The target is a GIY-YIG nuclease family protein from an Omnitrophica bacterium, or possibly one domain of it: MMWYVYLLRCGNGALYTGISIDVATRVQQHQAGKGSSYVRQHGAQDVVYSEPHRTKSEAMKRECEIKGWTRRKKLGLFGTRLVPSA

The starting binder is a nanobody of 122 residues: QVQLQESGGGLVQAGGSLRLSCAVSGSISSITLMGWYRQAPGKQREFVASILSSGSTSYRDSVKGRFTISRDNAKNTVYLQMNSLKPEDTAVYYCNAFVFGPDGSLGIGKYWGQGTQVTVSS

In silico complex, binder last:
């Protein structure tokens, strides 16, 4: 059973970090306001990134690491351009 | 890849009904979560309704009981039945889909349609 670390983009543009074995169901929970208070306050928009982990413990450690990152560093997980420039 | 085409928008009087359709190119069975969002001029895009491949649905509170999301896998189409329409429902409505990759990864395919205008006159 795989655990996924995911990034959810919110209505204010912020990137929320979470884990789940079923990210689609978790996103619907966020849409229903049954996820985190932060996502409920700002609205769930879309999932922009996920990565698999073999255990919950590994996913939790990775989640904690990513939560400590700047927005720019999080954007580096799924985009190579943080600012449009040459 | 998946392409989404909305239709069914238009002008309707308050209290009226519309049914929006989102036609999916490719197999709808590969899409785990589909939904509808709306955006009025100068406002942020907001969630309206979503449906999982399991059939589980979720709604924005202000449309609950008035709108119904459904999917028809045989027709590769997702619908939004909008009843008891109010002027505040006026917006461009967008269909959205998430497609998961073979290894369970997310974000391989998130797709938006181009939108369909819904205008509710008082």
């Amino acid at each position: 059973m795989m655990w996924y670390v995911y990034l959810l983009r919110c209505g204010n543009g912020a990137l929320y970090t979470g884990i789940s074995i079923d990210v689609a169901t978790r996103v619907q929970q966020h849409q229903a306001g049954k996820g985190s208070s932060y996502v409920r306050q700002h609205g769930a928009q879309d999932v922009v990134y996920s990565e698999p982990h073999r255990t919950k413990s590994e996913a939790m450690k990775r989640e904690c690491e990513i939560k400590g990152w700047t927005r720019r560093k999080k954007l580096g997980l799924f985009g190579t351009r943080l600012v449009p420039s040459a | 890849q998946v392409q989404l085409q909305e239709s069914g928008g238009g002008l309707v009087q308050a209290g009226g009904s519309l049914r929006l359709s989102c036609a999916v190119s490719g197999s709808i069975s590969s899409i785990t979560l589909m939904g509808w969002y709306r955006q009025a001029p100068g406002k942020q895009r907001e969630f309206v309704a979503s449906i999982l491949s399991s059939g589980s649905t979720s709604y924005r509170d202000s449309v609950k009981g008035r709108f119904t999301i459904s999917r028809d896998n045989a027709k590769n189409t997702v619908y939004l039945q909008m009843n008891s329409l109010k002027p505040e429902d006026t917006a461009v409505y967008y269909c959205n889909a998430f497609v998961f990759g073979p290894d369970g990864s997310l974000g391989i395919g998130k797709y938006w349609g181009q939108g369909t205008q819904v205008t509710v006159s008082s």

All structures and binding outcomes here are computed predictions, and none comes from an assay. Numbering runs sequentially along each chain, with no antibody scheme.

The nanobody lies across a target helix and a neighbouring strand. Its CDR2 residues S50, L52, S56 and S58 surround target Q28 on the helix, while L33 of CDR1 rests on target V27 and framework Y37 and F47 meet target Q31. In CDR3, F98 and L106 cover target V47, and K110 forms a salt bridge with target D46. Each mutant is compared with the parent, the best design up to that point.

Problem: What does S58->Q in CDR2 do?

Solution: Predicted binding is essentially unchanged, so the parent stays. The serine lies against target Q28, and the longer glutamine also reaches target A32 as the pose shifts. The extra reach brings no clear benefit.

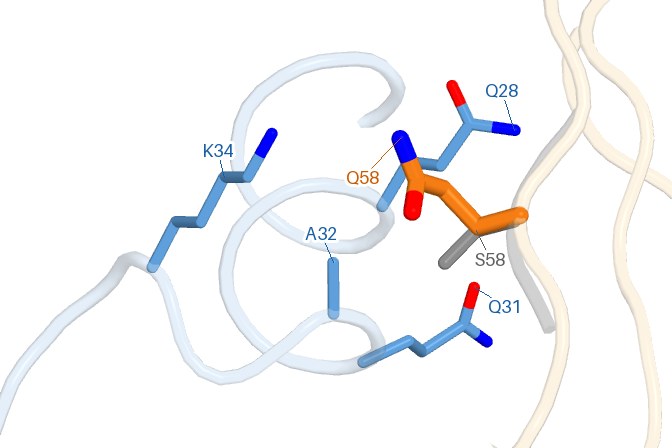
S58->Q near target Q28, Q31 and A32, with the old side chain gray, the new one orange and target residues blue. Throughout, dashed lines are the polar contacts of just the one model drawn; the description keeps to bonds found in a majority of the models.

Problem: How does G107->L in CDR3 fare?

Solution: It is a large predicted gain and becomes the parent. Neither residue holds a steady contact with the target. The nanobody shifts, gaining a hydrogen bond from its Q44 to target R9 and losing those to the backbone of target Q45. Replacing a flexible glycine may restrict the loop's shape, though the contacts do not settle this.

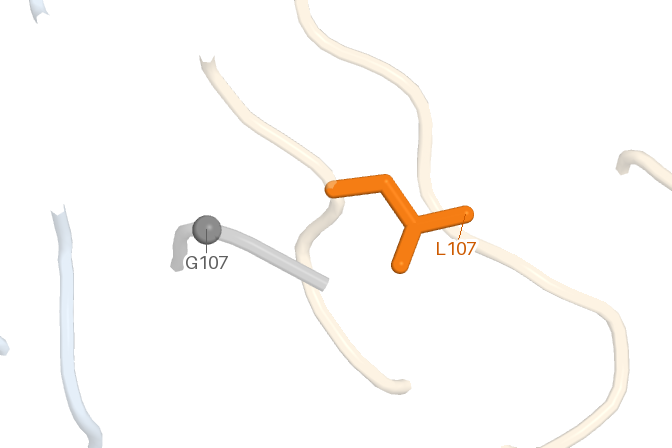
G107->L, with the old binder laid onto the new pose.

Problem: What follows from L52->F in CDR2?

Solution: The mutant is a far poorer predicted binder and is discarded. Leucine fits against target A24, T25 and Q28, whereas phenylalanine yields no reliable placement. A rigid ring may suit this helix surface less well than a branched aliphatic chain.

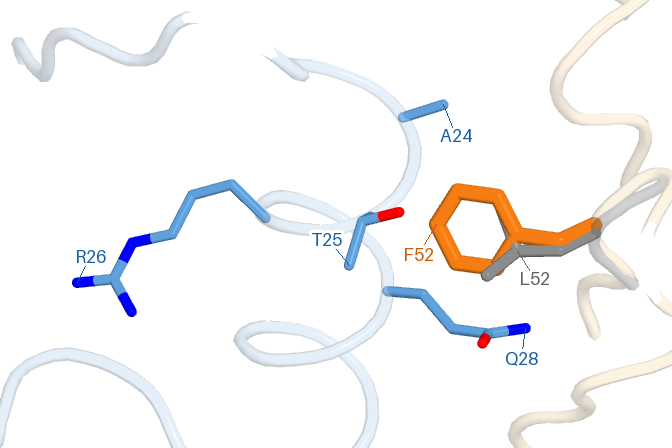
L52->F laid onto the parent's pose, beside target A24, T25 and Q28.

Problem: What is the effect of T32->I in CDR1?

Solution: Predicted binding is reduced, and the parent stands. Threonine only grazes target A24, and isoleucine settles against it. However, the adjacent binder L33 loses target V27 and Q28, and binder Q44 loses its bond to target R9. The new contact seems to cost more than it supplies.

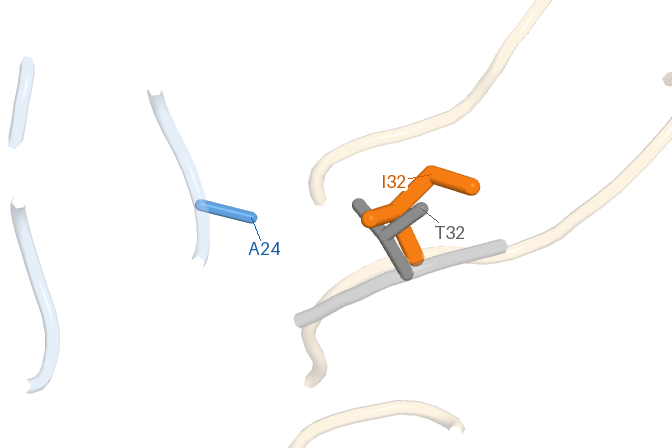
T32->I beside target A24.

Problem: How does L52->Y compare with the parent?

Solution: It is far inferior by the score and is dropped. Leucine's fit against target A24, T25 and Q28 again gives way to an uncertain pose. Both aromatic replacements behave alike, suggesting that the ring's bulk or shape is the difficulty.

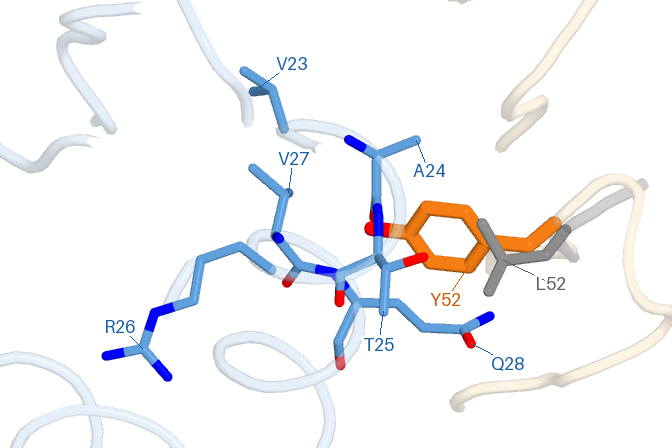
L52->Y laid onto the parent's pose, along target V23 to Q28.

Problem: What happens with I108->Y in CDR3?

Solution: The modelled interaction gets much weaker, so the swap is not kept. Isoleucine covers target V23 and V47, a nonpolar patch suited to an aliphatic side chain. Tyrosine finds no lasting contact and the pose moves, plausibly because the larger residue cannot occupy the same spot.

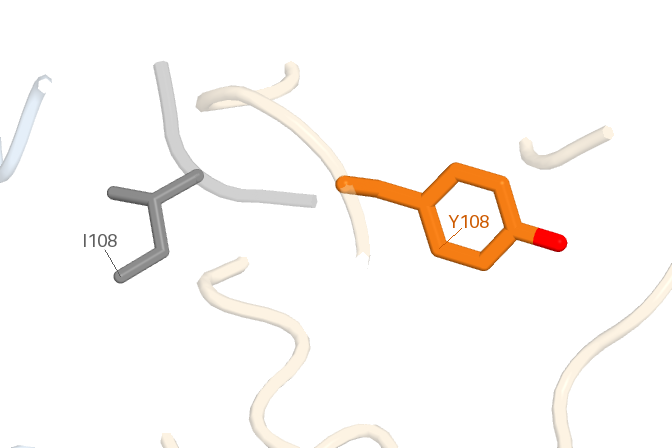
I108->Y, with the old binder laid onto the new pose.

Problem: What comes of combining S50->N in CDR2 with G104->I in CDR3?

Solution: The pair is a large predicted loss, and neither swap is retained. Like serine, the asparagine hydrogen-bonds to target Q28 and Q31. The glycine skims target Y4, while the isoleucine lies against target D22 in a shifted pose. Crowding by the amide or a nonpolar group beside a charge could be responsible, but the two swaps cannot be separated.

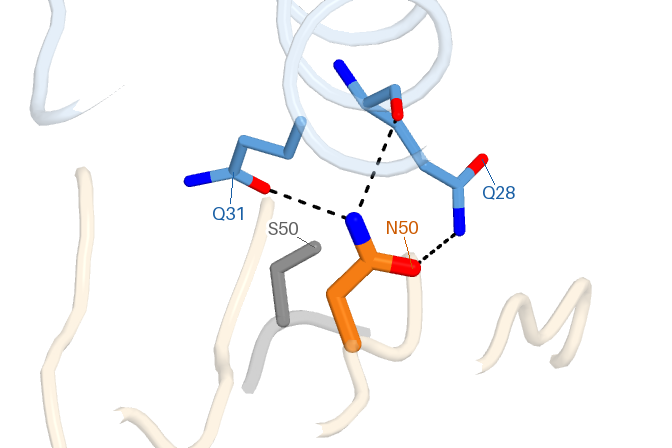
S50->N beside target Q28 and Q31.

Problem: How does L52->F fare together with F100->Y in CDR3?

Solution: Predicted binding is greatly reduced, leaving the parent in place. Binder F52 now sits on target A24 and T25 but misses Q28, which leucine reaches. Position 100 only brushes target Y4 with either ring. L52->F is damaging alone, so this result says little about the tyrosine.

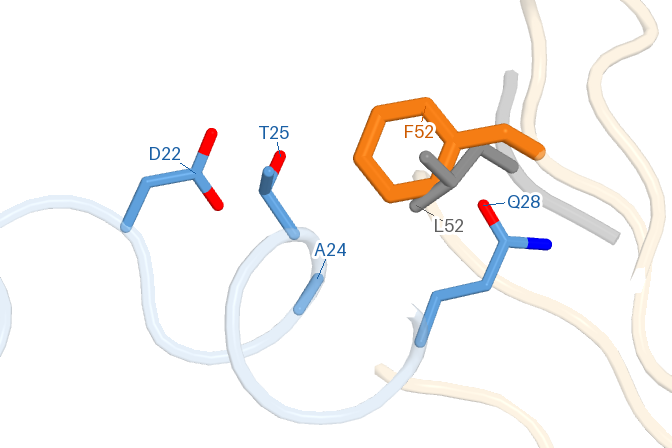
L52->F near target A24, T25 and Q28.

Problem: What does F98->N do in CDR3?

Solution: This mutant is much inferior by the score and is set aside. In the parent, the ring spans target V23, A24, V27 and V47, and with asparagine no dependable pose emerges. A small polar amide is probably a poor cover for so nonpolar a surface.

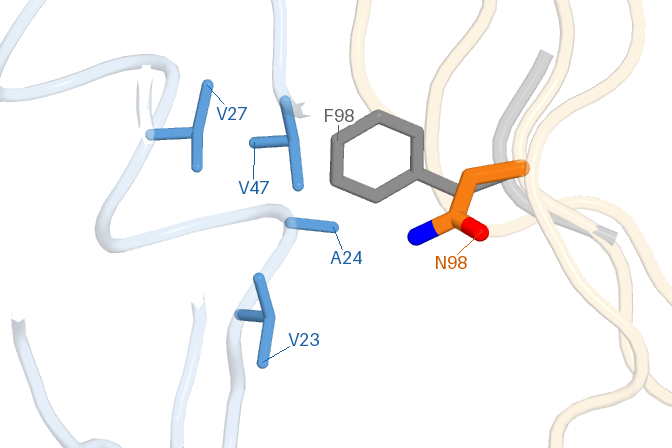
F98->N laid onto the parent's pose, among target V23, A24, V27 and V47.

Problem: What is the result of S50->D in CDR2?

Solution: A large predicted loss rules it out. The binder's serine hydrogen-bonds to target Q28 and Q31, while the aspartate mutant cannot be placed with confidence. A carboxylate cannot donate hydrogen bonds as a hydroxyl does, and burying its charge is likely costly.

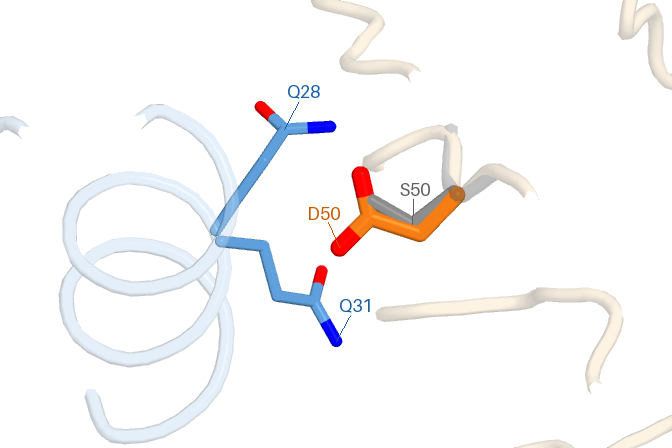
S50->D laid onto the parent's pose, beside target Q28 and Q31.

Problem: How do I28->L in CDR1 and V99->D in CDR3 fare together?

Solution: The mutant is a better predicted binder, and both swaps pass into the new parent. Neither position touches the target steadily, before or after. The pose shifts, bringing binder F98 onto target D46 and restoring the backbone hydrogen bond from binder R45 to target Q45. The effect appears indirect, and neither swap can be credited alone.

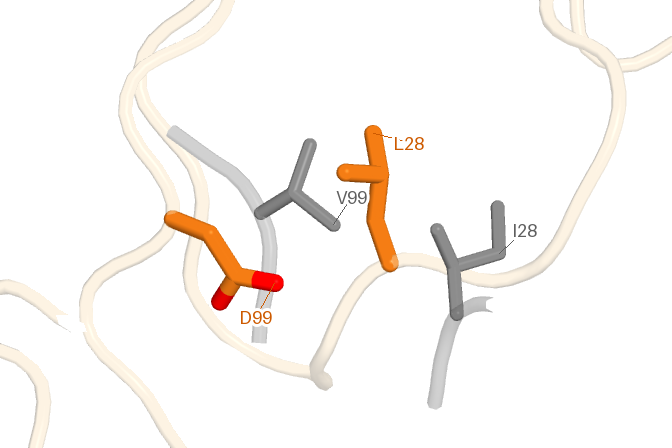
I28->L and V99->D, with the old binder laid onto the new pose.

Problem: What do F100->M and S105->I do in CDR3?

Solution: The modelled interaction becomes far weaker, and the parent is kept. In this parent, F100 covers target V23, A24 and V47, and S105 hydrogen-bonds to the backbone of target I21 and V23. Methionine lies on target Y4 instead, and isoleucine, lacking a hydroxyl, loses steady contact. Backbone bonds from binder G104 and L107 also vanish as the pose shifts. Either swap could be unseating the loop.

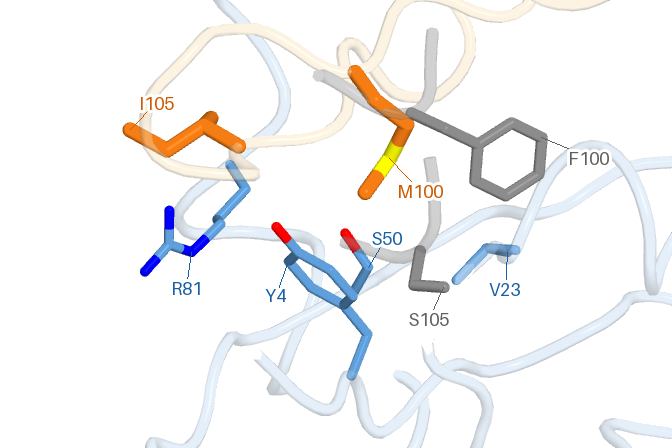
F100->M and S105->I near target Y4, V23 and S50, with the old binder laid onto the new pose.

Problem: What about S56->R in CDR2 with S105->T in CDR3?

Solution: Predicted binding falls sharply, so both are discarded. Arginine keeps the backbone hydrogen bond to target Q28 but loses the one made by serine's side chain. Threonine still touches target Y4 but gives up the bonds to target I21, V23 and S50. Both sites may need a compact hydroxyl, though their shares of the loss are unknown.

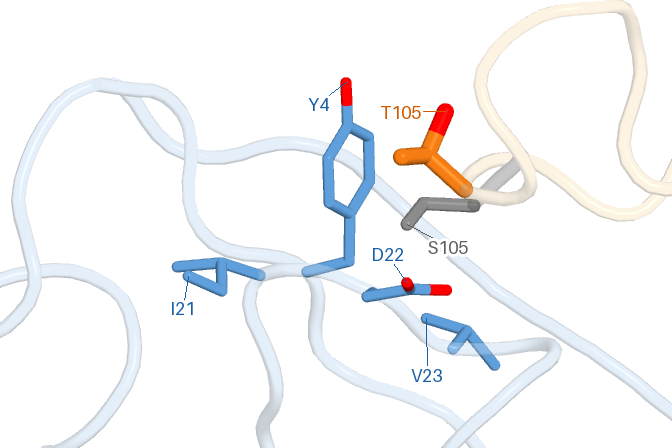
S105->T near target Y4, I21 and V23.

Problem: What happens when S50->N accompanies L52->M in CDR2?

Solution: The result is a much poorer predicted binder, and the parent remains. Methionine touches target A24 and Q28 just as leucine does. Asparagine keeps side-chain bonds to target Q28 and Q31, but the position's backbone bond to Q28 disappears, as does binder S58's contact with it. These modest changes do not fully explain the loss or identify the swap behind it.

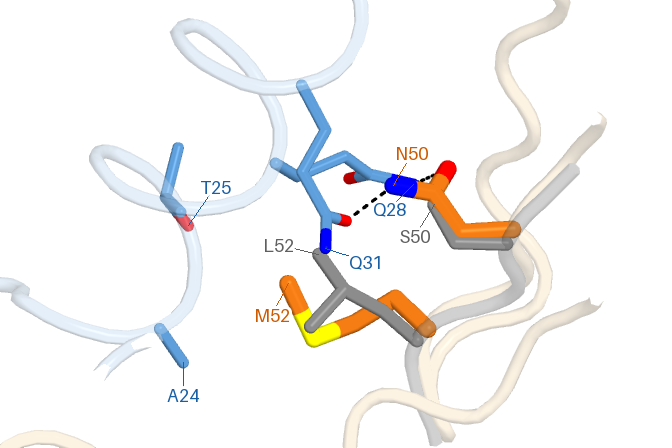
S50->N and L52->M beside target A24, Q28 and Q31.

Problem: How does I31->G in CDR1 fare?

Solution: It is superior by the score and becomes the parent. Both residues make only glancing contact with target A24. Elsewhere, binder G104 and K110 gain hydrogen bonds to the backbone of target V23 and V47, respectively. Removing the side chain may give CDR3 room to settle.

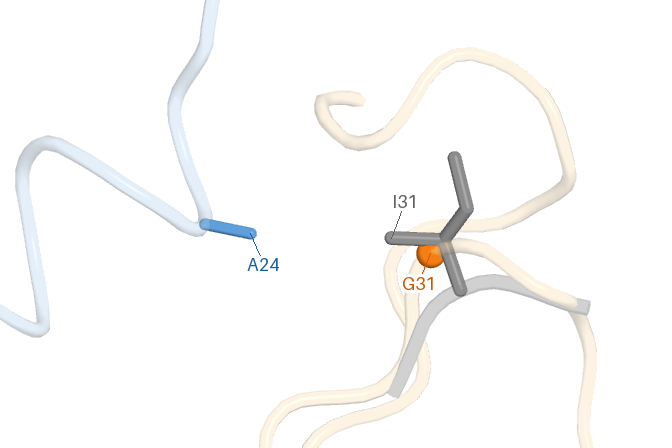
I31->G near target A24.

Problem: What does F98->Y change?

Solution: Predicted binding stays about level, and phenylalanine is retained. It lies on target D46 and V47. Tyrosine keeps the V47 contact and hydrogen-bonds to D46 and the V47 backbone. Those bonds may merely repay the hydroxyl's lost contact with water. Taken with F98->N, this suggests that the ring is what matters.

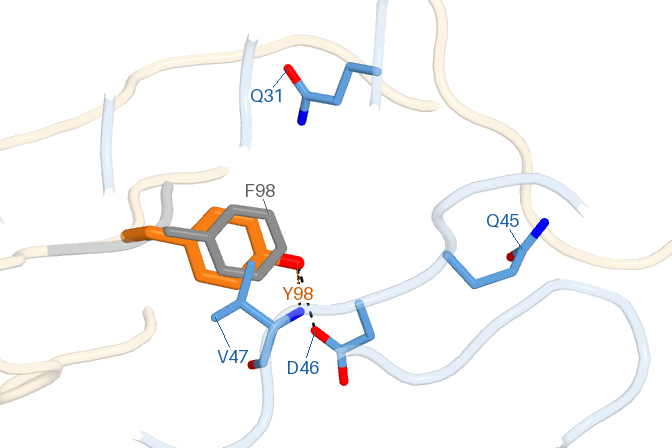
F98->Y near target Q45, D46 and V47.

Problem: What is the effect of L107->A in CDR3?

Solution: The modelled interaction gets weaker, so leucine stays. In this parent it rests on target V47 and V48. Alanine keeps the backbone hydrogen bond to target S50 but reaches neither valine, and binder F98 and K110 also lose V47. Leucine's nonpolar bulk seems to help hold the loop against the strand.

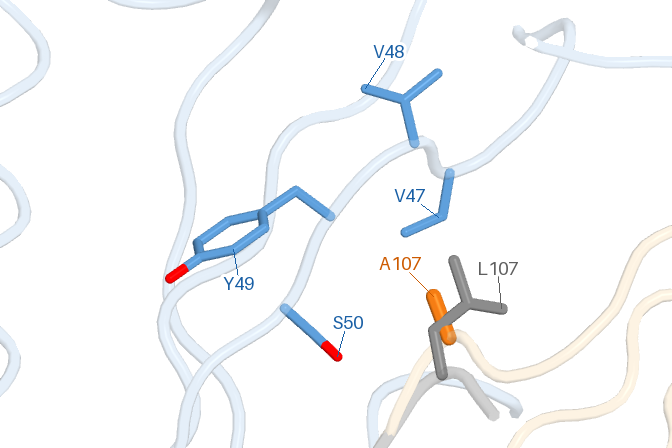
L107->A along target V47 to S50.

The best design carries I28->L, I31->G, V99->D and G107->L. It is a far better predicted binder than the start, with a confidently modelled interface.

Its sequence is: QVQLQESGGGLVQAGGSLRLSCAVSGSLSSGTLMGWYRQAPGKQREFVASILSSGSTSYRDSVKGRFTISRDNAKNTVYLQMNSLKPEDTAVYYCNAFDFGPDGSLLIGKYWGQGTQVTVSS

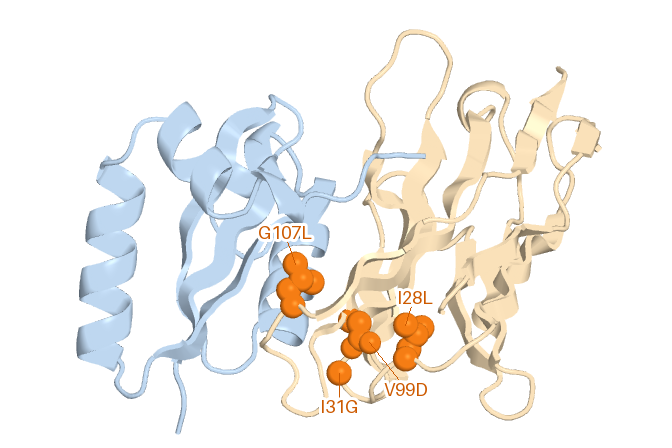
The final complex, with the target pale blue, the binder pale orange and side chains that differ from the start as orange spheres.

The predictions favor small, neutral hydrogen-bonding residues around target Q28 and Q31, supplied by binder S50 and S56, with leucine at 52 against the helix. Over the nonpolar surface formed by target V23, A24, V47 and V48, they favor an aromatic ring at binder 98 and leucine at 107, accompanied by F100. Binder G104, S105 and L107 hydrogen-bond to the target along this site, and K110 pairs with target D46, although the evidence for 100, 104, 105 and 56 comes only from paired swaps and 110 is untested.

The predictions disfavor aromatic rings at binder 52, aspartate at 50, asparagine at 98, alanine at 107 and, in an earlier pose, isoleucine at 32 or tyrosine at 108. They also reward attention to loop positions with little direct contact, since every retained swap begins at such a position.